Researcher: Which surface of the target, a DUF551 domain-containing protein, does this antibody Fv cover?

Modeller: Mostly loops, with some adjoining strand residues. All structures and binding effects here are predicted, not measured.

Researcher: The target sequence is MNKWISVKNKLPPKNVTVIGKFPSMYRNVPYHVSDCHYDGAWKMHGNDSVHDTYANDPVAWQPMEDSDDHTD

The starting design is VH: EVQLVESGGGLIQPGGSLRLSCSASEFTISDYAMTWVRQAPGKGLEWVSIIYVVGITKYADSVKGRFSISRDDSRNTLYLQMNSLRAEDTAVYYCAREKEEVTDDTISVYLDIWGQGTMVTVSS VL: QSALTQPPSASGSPGQSVTISCTGTRSEVEYKILFSWYQQHPGKAPKLIISEDNKRPSGVPARFSGSKSGNRASLTVSGLQTEDEADYYCSSVNLSLLAAVFGTGTKVTVL

The predicted pose of the binder on its target:
């Protein structure tokens, strides 16, 4: 249920890849979900053309899926 | 009961400084984003400043560089340091507790607990 | 600082309904921002009466209801009572600040 962590309430560990929810500049898409990390500033990973169109930090984030830790 | 009580308002000359306090009862202020909102006499509500749970601060353009929000977790108290005061800063100052809801599709922010306010008058 | 427009005043007789509009910007539609509403009696602090467009906090009478269509939020006070005479503010979110912003306010008079 609580899928999104507000950037106001908690920041991820520095330089750990997480999923960010970014206000979108694309038509009819309010938010863009993308890989990112925080190191004192938010840095979105992904397509360079997408970076050229975004000016916003994420509003919220969530950890990457941890589906592979049960294969040990 | 959950409440907020502001103090520290008063009459000050332009260019002066004043520090407002906001004491919280029956909740921990560091668990919430905390906000200052002001209201000039006969006017509407104006957001002034916020401190996030993580400690990041934001300010309205009209006060940026002059006002500083902070909190003292050991005293469970929020502060607003106001410097270089101007006549247009004359207002009742409220502190408020913020709630935020973020879903896949939506976002909302609202202020669920308000203090009674403290009056700041900046007059020659 | 405010892009949320409200009528300056509204009025109704006891027992009737009053609806207050709040017109936001394209941002509220584009980013699906939910509105909140505050009631303020003269000389008192504001009080939250509606959150997330239509949710009523505990202790708020059921005659208060909120709705939204597009970038326009509405607060309806049904069964109007004399104590409902107050100023009403809608509120949205500034996404750069992640903070509340307020509408221009509406004074409700009970005739």
């Amino acid at each position: 249920m609580n899928k999104w962590i507000s950037v106001k309430n908690k920041l991820p560990p520095k330089n750990v890849t997480v999923i960010g929810k970014f206000p979108s500049m694309y038509r009819n898409v309010p938010y863009h979900v993308s890989d990112c990390h925080y190191d004192g500033a938010w840095k979105m990973h992904g397509n360079d053309s997408v970076h050229d169109t975004y000016a916003n930090d994420p509003v919220a984030w969530q950890p990457m899926e941890d589906s592979d830790d049960h294969t040990d | 009961e959950v409440q907020l009580v502001e103090s520290g308002g008063g009459l000050i000359q332009p260019g002066g400084s004043l520090r407002l306090s906001c004491s919280a009862s029956e909740f921990t202020i560091s668990d919430y984003a905390m906000t200052w909102v002001r209201q000039a006499p006969g006017k509407g509500l104006e957001w002034v400043s916020i401190i996030y749970v993580v400690g990041i601060t934001k300010y309205a353009d009209s006060v940026k560089g002059r006002f500083s929000i902070s909190r003292d977790d050991s005293r469970n108290t929020l502060y607003l340091q106001m410097n270089s005061l101007r006549a247009e800063d004359t207002a009742v100052y409220y502190c408020a507790r913020e709630k935020e809801e973020v879903t896949d599709d939506t976002i909302s922010v609202y202020l669920d607990i308000w203090g009674q306010g403290t009056m700041v008058t900046v007059s020659s | 600082q405010s892009a949320l427009t409200q009528p300056p005043s509204a009025s109704g007789s006891p027992g009737q309904s009053v609806t207050i509009s709040c017109t936001g910007t394209r941002s509220e539609v584009e980013y699906k921002i939910l509105f909140s509403w505050y009631q303020q009696h003269p000389g008192k602090a504001p009080k939250l009466i509606i959150s997330e467009d239509n949710k009523r906090p505990s202790g708020v009478p059921a005659r208060f209801s909120g709705s939204k269509s597009g970038n326009r939020a509405s607060l309806t006070v049904s069964g109007l009572q004399t104590e409902d005479e107050a100023d009403y503010y809608c509120s949205s979110v500034n996404l750069s600040l992640l903070a509340a912003v307020f509408g221009t306010g509406t004074k409700v008079t009970v005739l």

Numbering runs sequentially along each chain. H: and L: mark the antibody's heavy and light chains; unprefixed residues are the target's. What does H:Y52F + H:E100Q do?

Modeller: H:Tyr52 in CDR-H2 rests against Lys8, while H:Glu100 in CDR-H3 salt-bridges Lys8 and hydrogen-bonds Ser6. The candidate shows a large predicted loss, with no reliable pose. Removing the charge beside Lys8 may contribute.

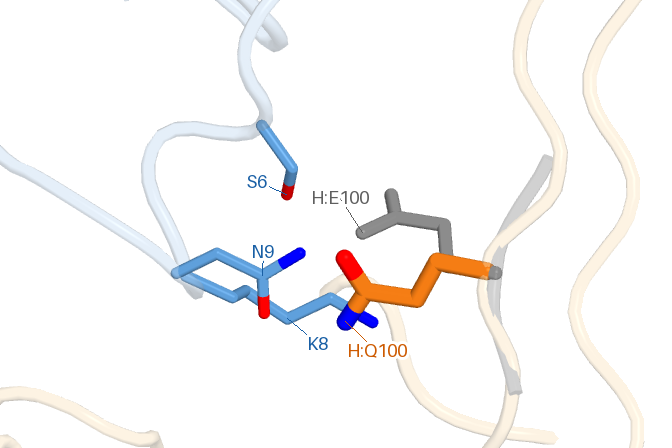
H:E100Q overlaid on the earlier pose near Ser6, Lys8 and Asn9, with old side chains gray, new ones orange and target residues blue. Throughout, dashed lines are the polar contacts of just the one model drawn; the description keeps to bonds found in a majority of the models.

Researcher: And H:Y52L + L:Y31H?

Modeller: Besides replacing the ring against Lys8, this changes L:Tyr31 in CDR-L1, which contacts Pro23, Pro30 and Tyr31 and hydrogen-bonds Ser24 and Tyr31. Predicted binding is weaker. The pose is uncertain, leaving the cause open.

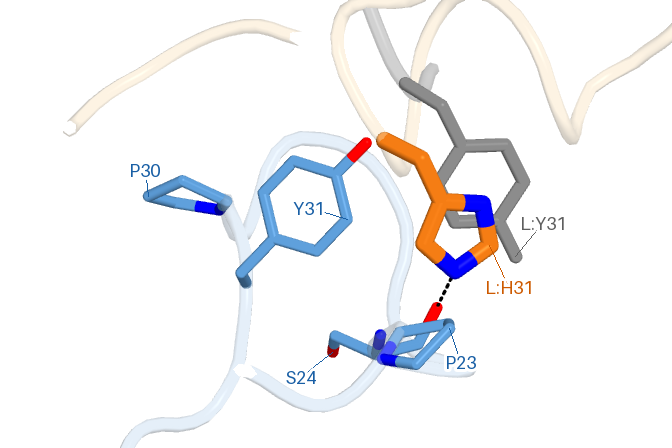
L:Y31H with Pro23, Ser24, Pro30 and Tyr31.

Researcher: What about H:Y52R alone?

Modeller: Arginine replaces the tyrosine lying against Lys8. That is predicted to impair binding severely. No dependable pose emerges, but a positive charge beside lysine is plausibly repulsive.

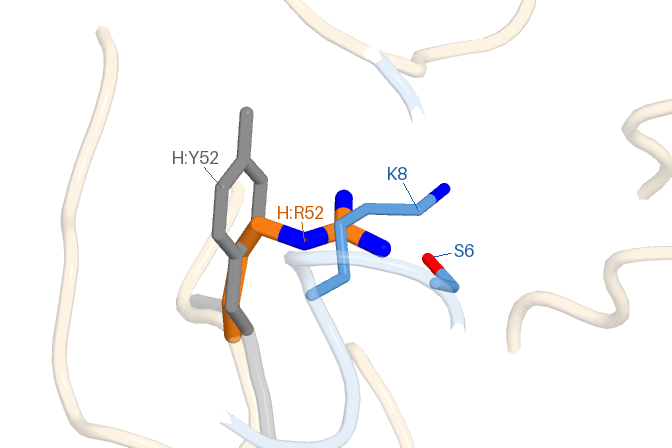
H:Y52R overlaid on the earlier pose near Ser6 and Lys8.

Researcher: L:Y31N + L:L98R?

Modeller: L:Tyr31 lies against the prolines; L:Leu98 in CDR-L3 touches Lys8 and Val59, and makes a backbone hydrogen bond to Lys8. The candidate ranks worse. Its placement is unresolved, though arginine may again sit poorly near Lys8.

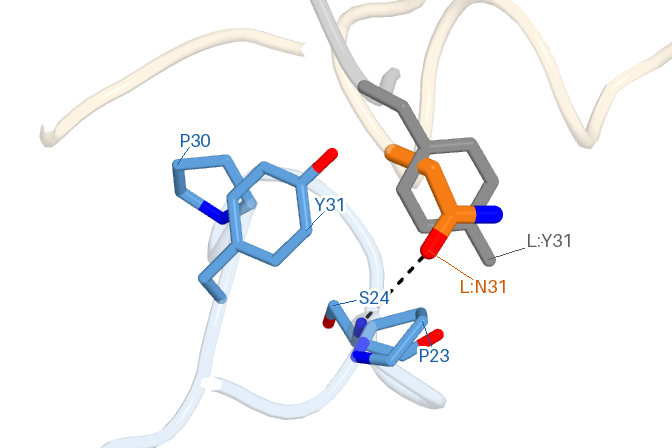
L:Y31N with Pro23, Ser24, Pro30 and Tyr31.

Researcher: How does H:Y52T + H:V54G fare?

Modeller: Both original residues touch Lys8. H:Val54 also pairs backbones with it and contacts Asn9, Lys10 and Leu11. This is a predicted loss, without a trustworthy pose. Smaller side chains may leave that loop poorly covered.

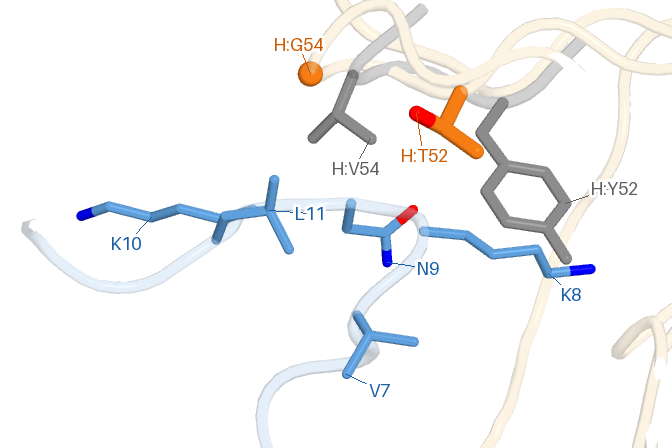
H:V54G + H:Y52T beside the stretch from Val7 to Leu11.

Researcher: And H:E100Q + H:D105W?

Modeller: H:Glu100 binds Ser6 and Lys8, whereas H:Asp105 only grazes Lys21 and Tyr31. Predicted binding is much weaker and the pose unsettled. Losing acids near lysines could matter, as could tryptophan's bulk.

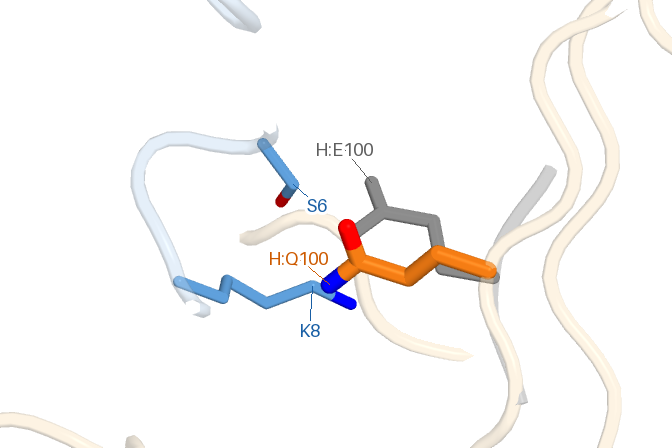
H:E100Q overlaid on the earlier pose near Ser6 and Lys8.

Researcher: What of H:V54I + H:T103V?

Modeller: H:Val54 lines the Lys8 loop, and H:Thr103 makes a backbone hydrogen bond to Lys21. The pair is predicted to diminish binding. With no reliable structure, the contacts cannot explain why.

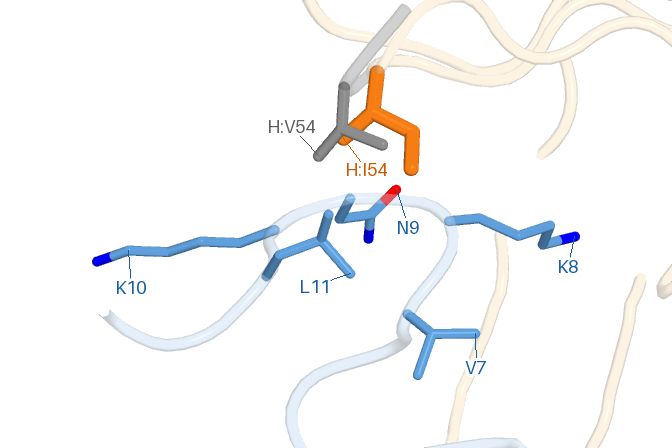
H:V54I beside the stretch from Val7 to Leu11.

Researcher: H:Y52L + L:Y31W?

Modeller: These replace the tyrosines against Lys8 and the prolines. The candidate ranks worse, its pose indeterminate. Both H:Y52L candidates suggest leucine is a poor stand-in for the ring, though neither isolates it.

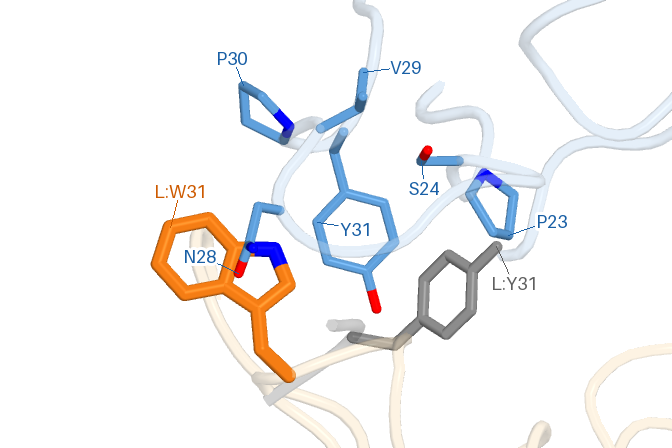
L:Y31W with Pro23, Ser24, Pro30 and Tyr31.

Researcher: What happens with H:E100G + L:Y31R?

Modeller: The glutamate binding Ser6 and Lys8 goes, along with the tyrosine against the prolines. The predicted loss is large, with no clear pose. Every candidate lacking H:Glu100 falls steeply, implicating its charge, although each carries another substitution.

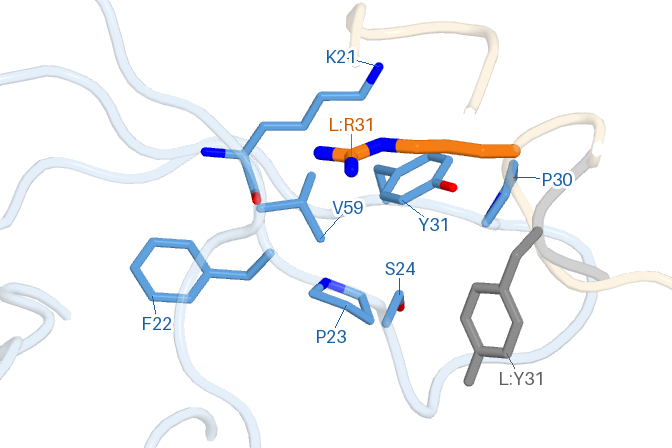
L:Y31R overlaid on the earlier pose near Lys21, Pro23, Pro30 and Tyr31.

Researcher: And H:Y52R + L:L98P?

Modeller: Both original residues flank Lys8, with L:Leu98 also hydrogen-bonding it. This ranks far worse and cannot be placed reliably. Proline has no backbone NH to donate, but H:Y52R alone already gives a large predicted loss.

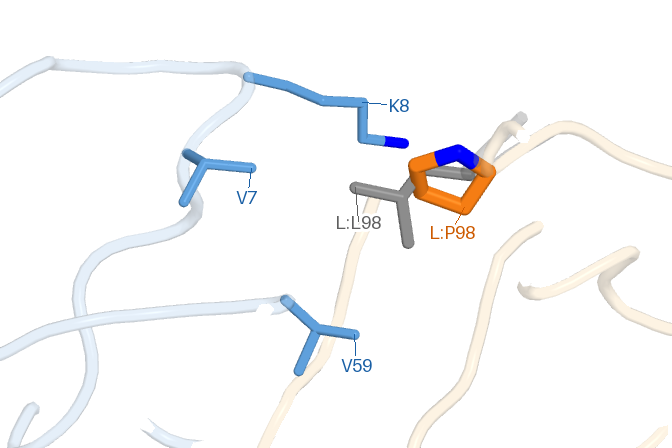
L:L98P overlaid on the earlier pose near Val7, Lys8 and Val59.

Researcher: What does H:V102I do?

Modeller: H:Val102 in CDR-H3 rests on Trp4. The substitution is predicted to improve binding, making this the best design so far. Isoleucine instead contacts Ser6, Lys21, Val59 and Ala60, with a backbone hydrogen bond to Asn2. Its extra carbon probably helps fill this partly nonpolar patch.

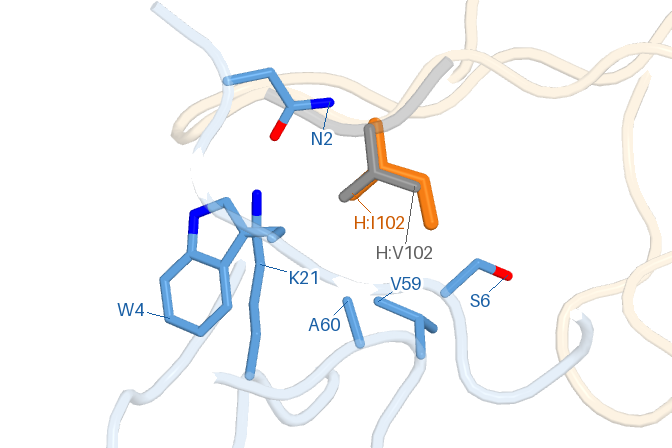
H:V102I with Asn2, Trp4, Ser6, Lys21, Val59 and Ala60.

Researcher: Building on that, H:V53R + H:I56K?

Modeller: H:Val53 pairs backbones with Lys8 and touches Asn9; H:Ile56 has no consistent contact. Predicted binding is weaker than for the best design so far. Arginine keeps valine's contacts and lysine salt-bridges Asp57, but H:Val54 loses Leu11. Extra positive charge near a lysine-rich loop may outweigh the new bridge.

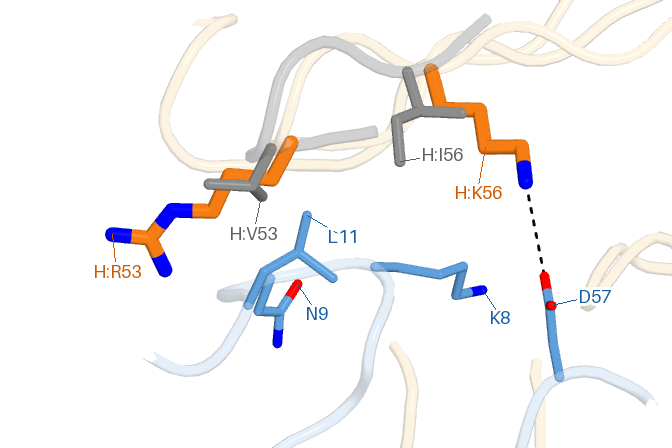
H:V53R + H:I56K with Lys8, Asn9, Leu11 and Asp57.

Researcher: How about H:T106S + H:I107Y?

Modeller: In CDR-H3, H:Thr106 just brushes Lys21 and H:Ile107 rests on Val59. The pair brings a predicted gain and joins H:V102I in the best design so far. Serine makes a backbone hydrogen bond to Lys21, and tyrosine keeps the Val59 contact. H:Ile102 now reaches Trp4 and L:Asn71 touches Arg27, while L:Tyr31 loses its bond to Tyr31. The heavy-chain loop may sit more snugly, through either substitution or both.

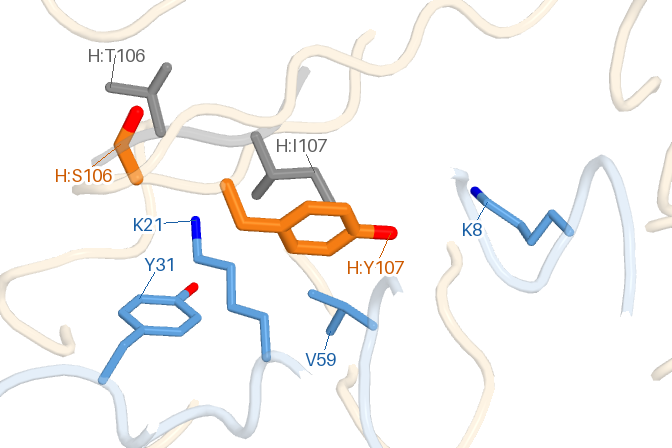
H:T106S + H:I107Y with Lys8, Lys21, Tyr31 and Val59.

Researcher: And H:Y52F + L:Y31N on that design?

Modeller: H:Tyr52 still lies against Lys8, but L:Tyr31 now only skims Asn28. These are predicted to boost binding, and both are kept. Phenylalanine preserves the Lys8 contact; asparagine touches Pro23 and hydrogen-bonds the Ser24 backbone. L:Arg26 gains a hydrogen bond to Asn28 as L:Asn71 leaves Arg27. A compact polar residue may suit this loop's new position. Each substitution appears earlier in a predicted loss, so partners or background evidently matter.

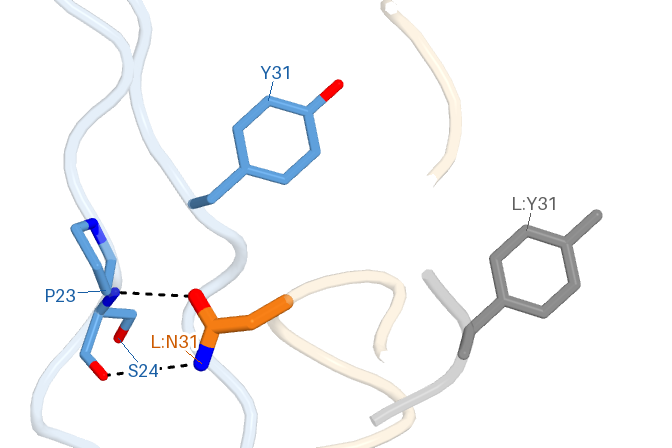
L:Y31N with Pro23, Ser24 and Tyr31, the old binder overlaid on the new pose.

Researcher: What about H:V54Y + L:L95M?

Modeller: H:Val54 pairs backbones with Lys8 and contacts Lys8 through Lys10; L:Leu95 touches Pro23. The candidate ranks far worse than the best design so far. Methionine retains Pro23, but tyrosine touches only Leu11, and H:Asp104 loses its backbone bond to Tyr31. The bulky ring probably disrupts the backbone pairing.

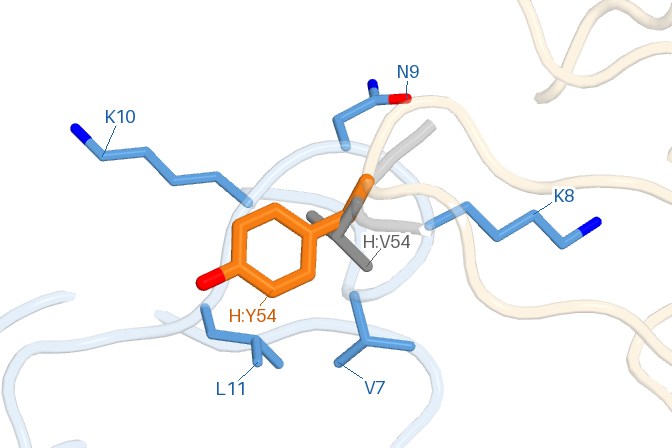
H:V54Y beside the stretch from Val7 to Leu11.

Researcher: And H:I102Y + H:Y107E?

Modeller: H:Ile102 contacts Trp4, Ser6 and Ala60, and H:Tyr107 covers Val59. Predicted binding is much weaker. The new tyrosine keeps isoleucine's contacts, while glutamate trades Val59 for a Lys21 salt bridge. H:Glu100 gains a hydrogen bond to Asn9, and L:Arg26 loses its bond to Asn28. Uncovering Val59 may be costly, as may crowding at H:102.

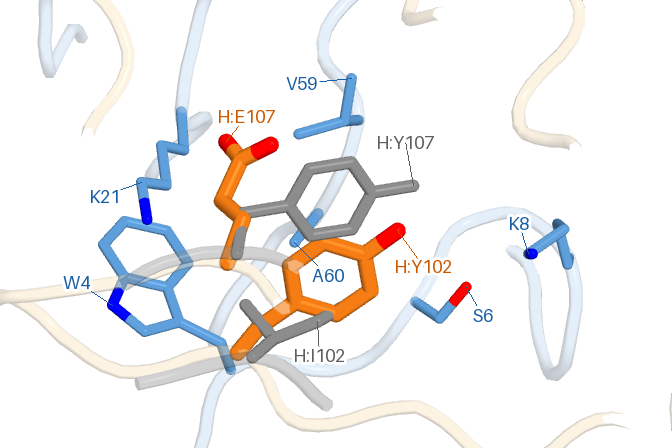
H:I102Y + H:Y107E with Trp4, Ser6, Lys8, Lys21, Val59 and Ala60.

Researcher: Which design is best overall?

Modeller: The one carrying H:Y52F + H:V102I + H:T106S + H:I107Y + L:Y31N. It ranks far better than the start, with moderate confidence in its predicted interface.

Its sequence is VH: EVQLVESGGGLIQPGGSLRLSCSASEFTISDYAMTWVRQAPGKGLEWVSIIFVVGITKYADSVKGRFSISRDDSRNTLYLQMNSLRAEDTAVYYCAREKEEITDDSYSVYLDIWGQGTMVTVSS VL: QSALTQPPSASGSPGQSVTISCTGTRSEVENKILFSWYQQHPGKAPKLIISEDNKRPSGVPARFSGSKSGNRASLTVSGLQTEDEADYYCSSVNLSLLAAVFGTGTKVTVL

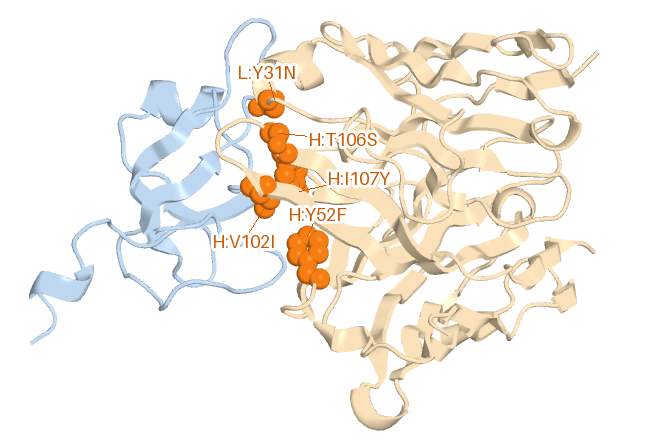
The final complex, with the target pale blue, the binder pale orange and substituted side chains as orange spheres.

Researcher: What does this target want from a binder?

Modeller: The predictions favor surrounding Lys8 with acids at H:98 and H:100, an aromatic ring at H:52 and leucine at L:98, while valines at H:53 and H:54 pair backbones with it. They favor isoleucine at H:102 against Trp4 and Ala60, and nonpolar cover for Val59 from H:Tyr107. Polar residues at H:103, H:104 and H:106 supply hydrogen bonds to Lys21, Trp4 and Tyr31, and asparagine at L:31 suits the Ser24 backbone in this background.

They disfavor positive charge near Lys8 and, less certainly because those substitutions come in pairs, removing H:Glu100, resizing H:Val54 or trading nonpolar contact for a new salt bridge.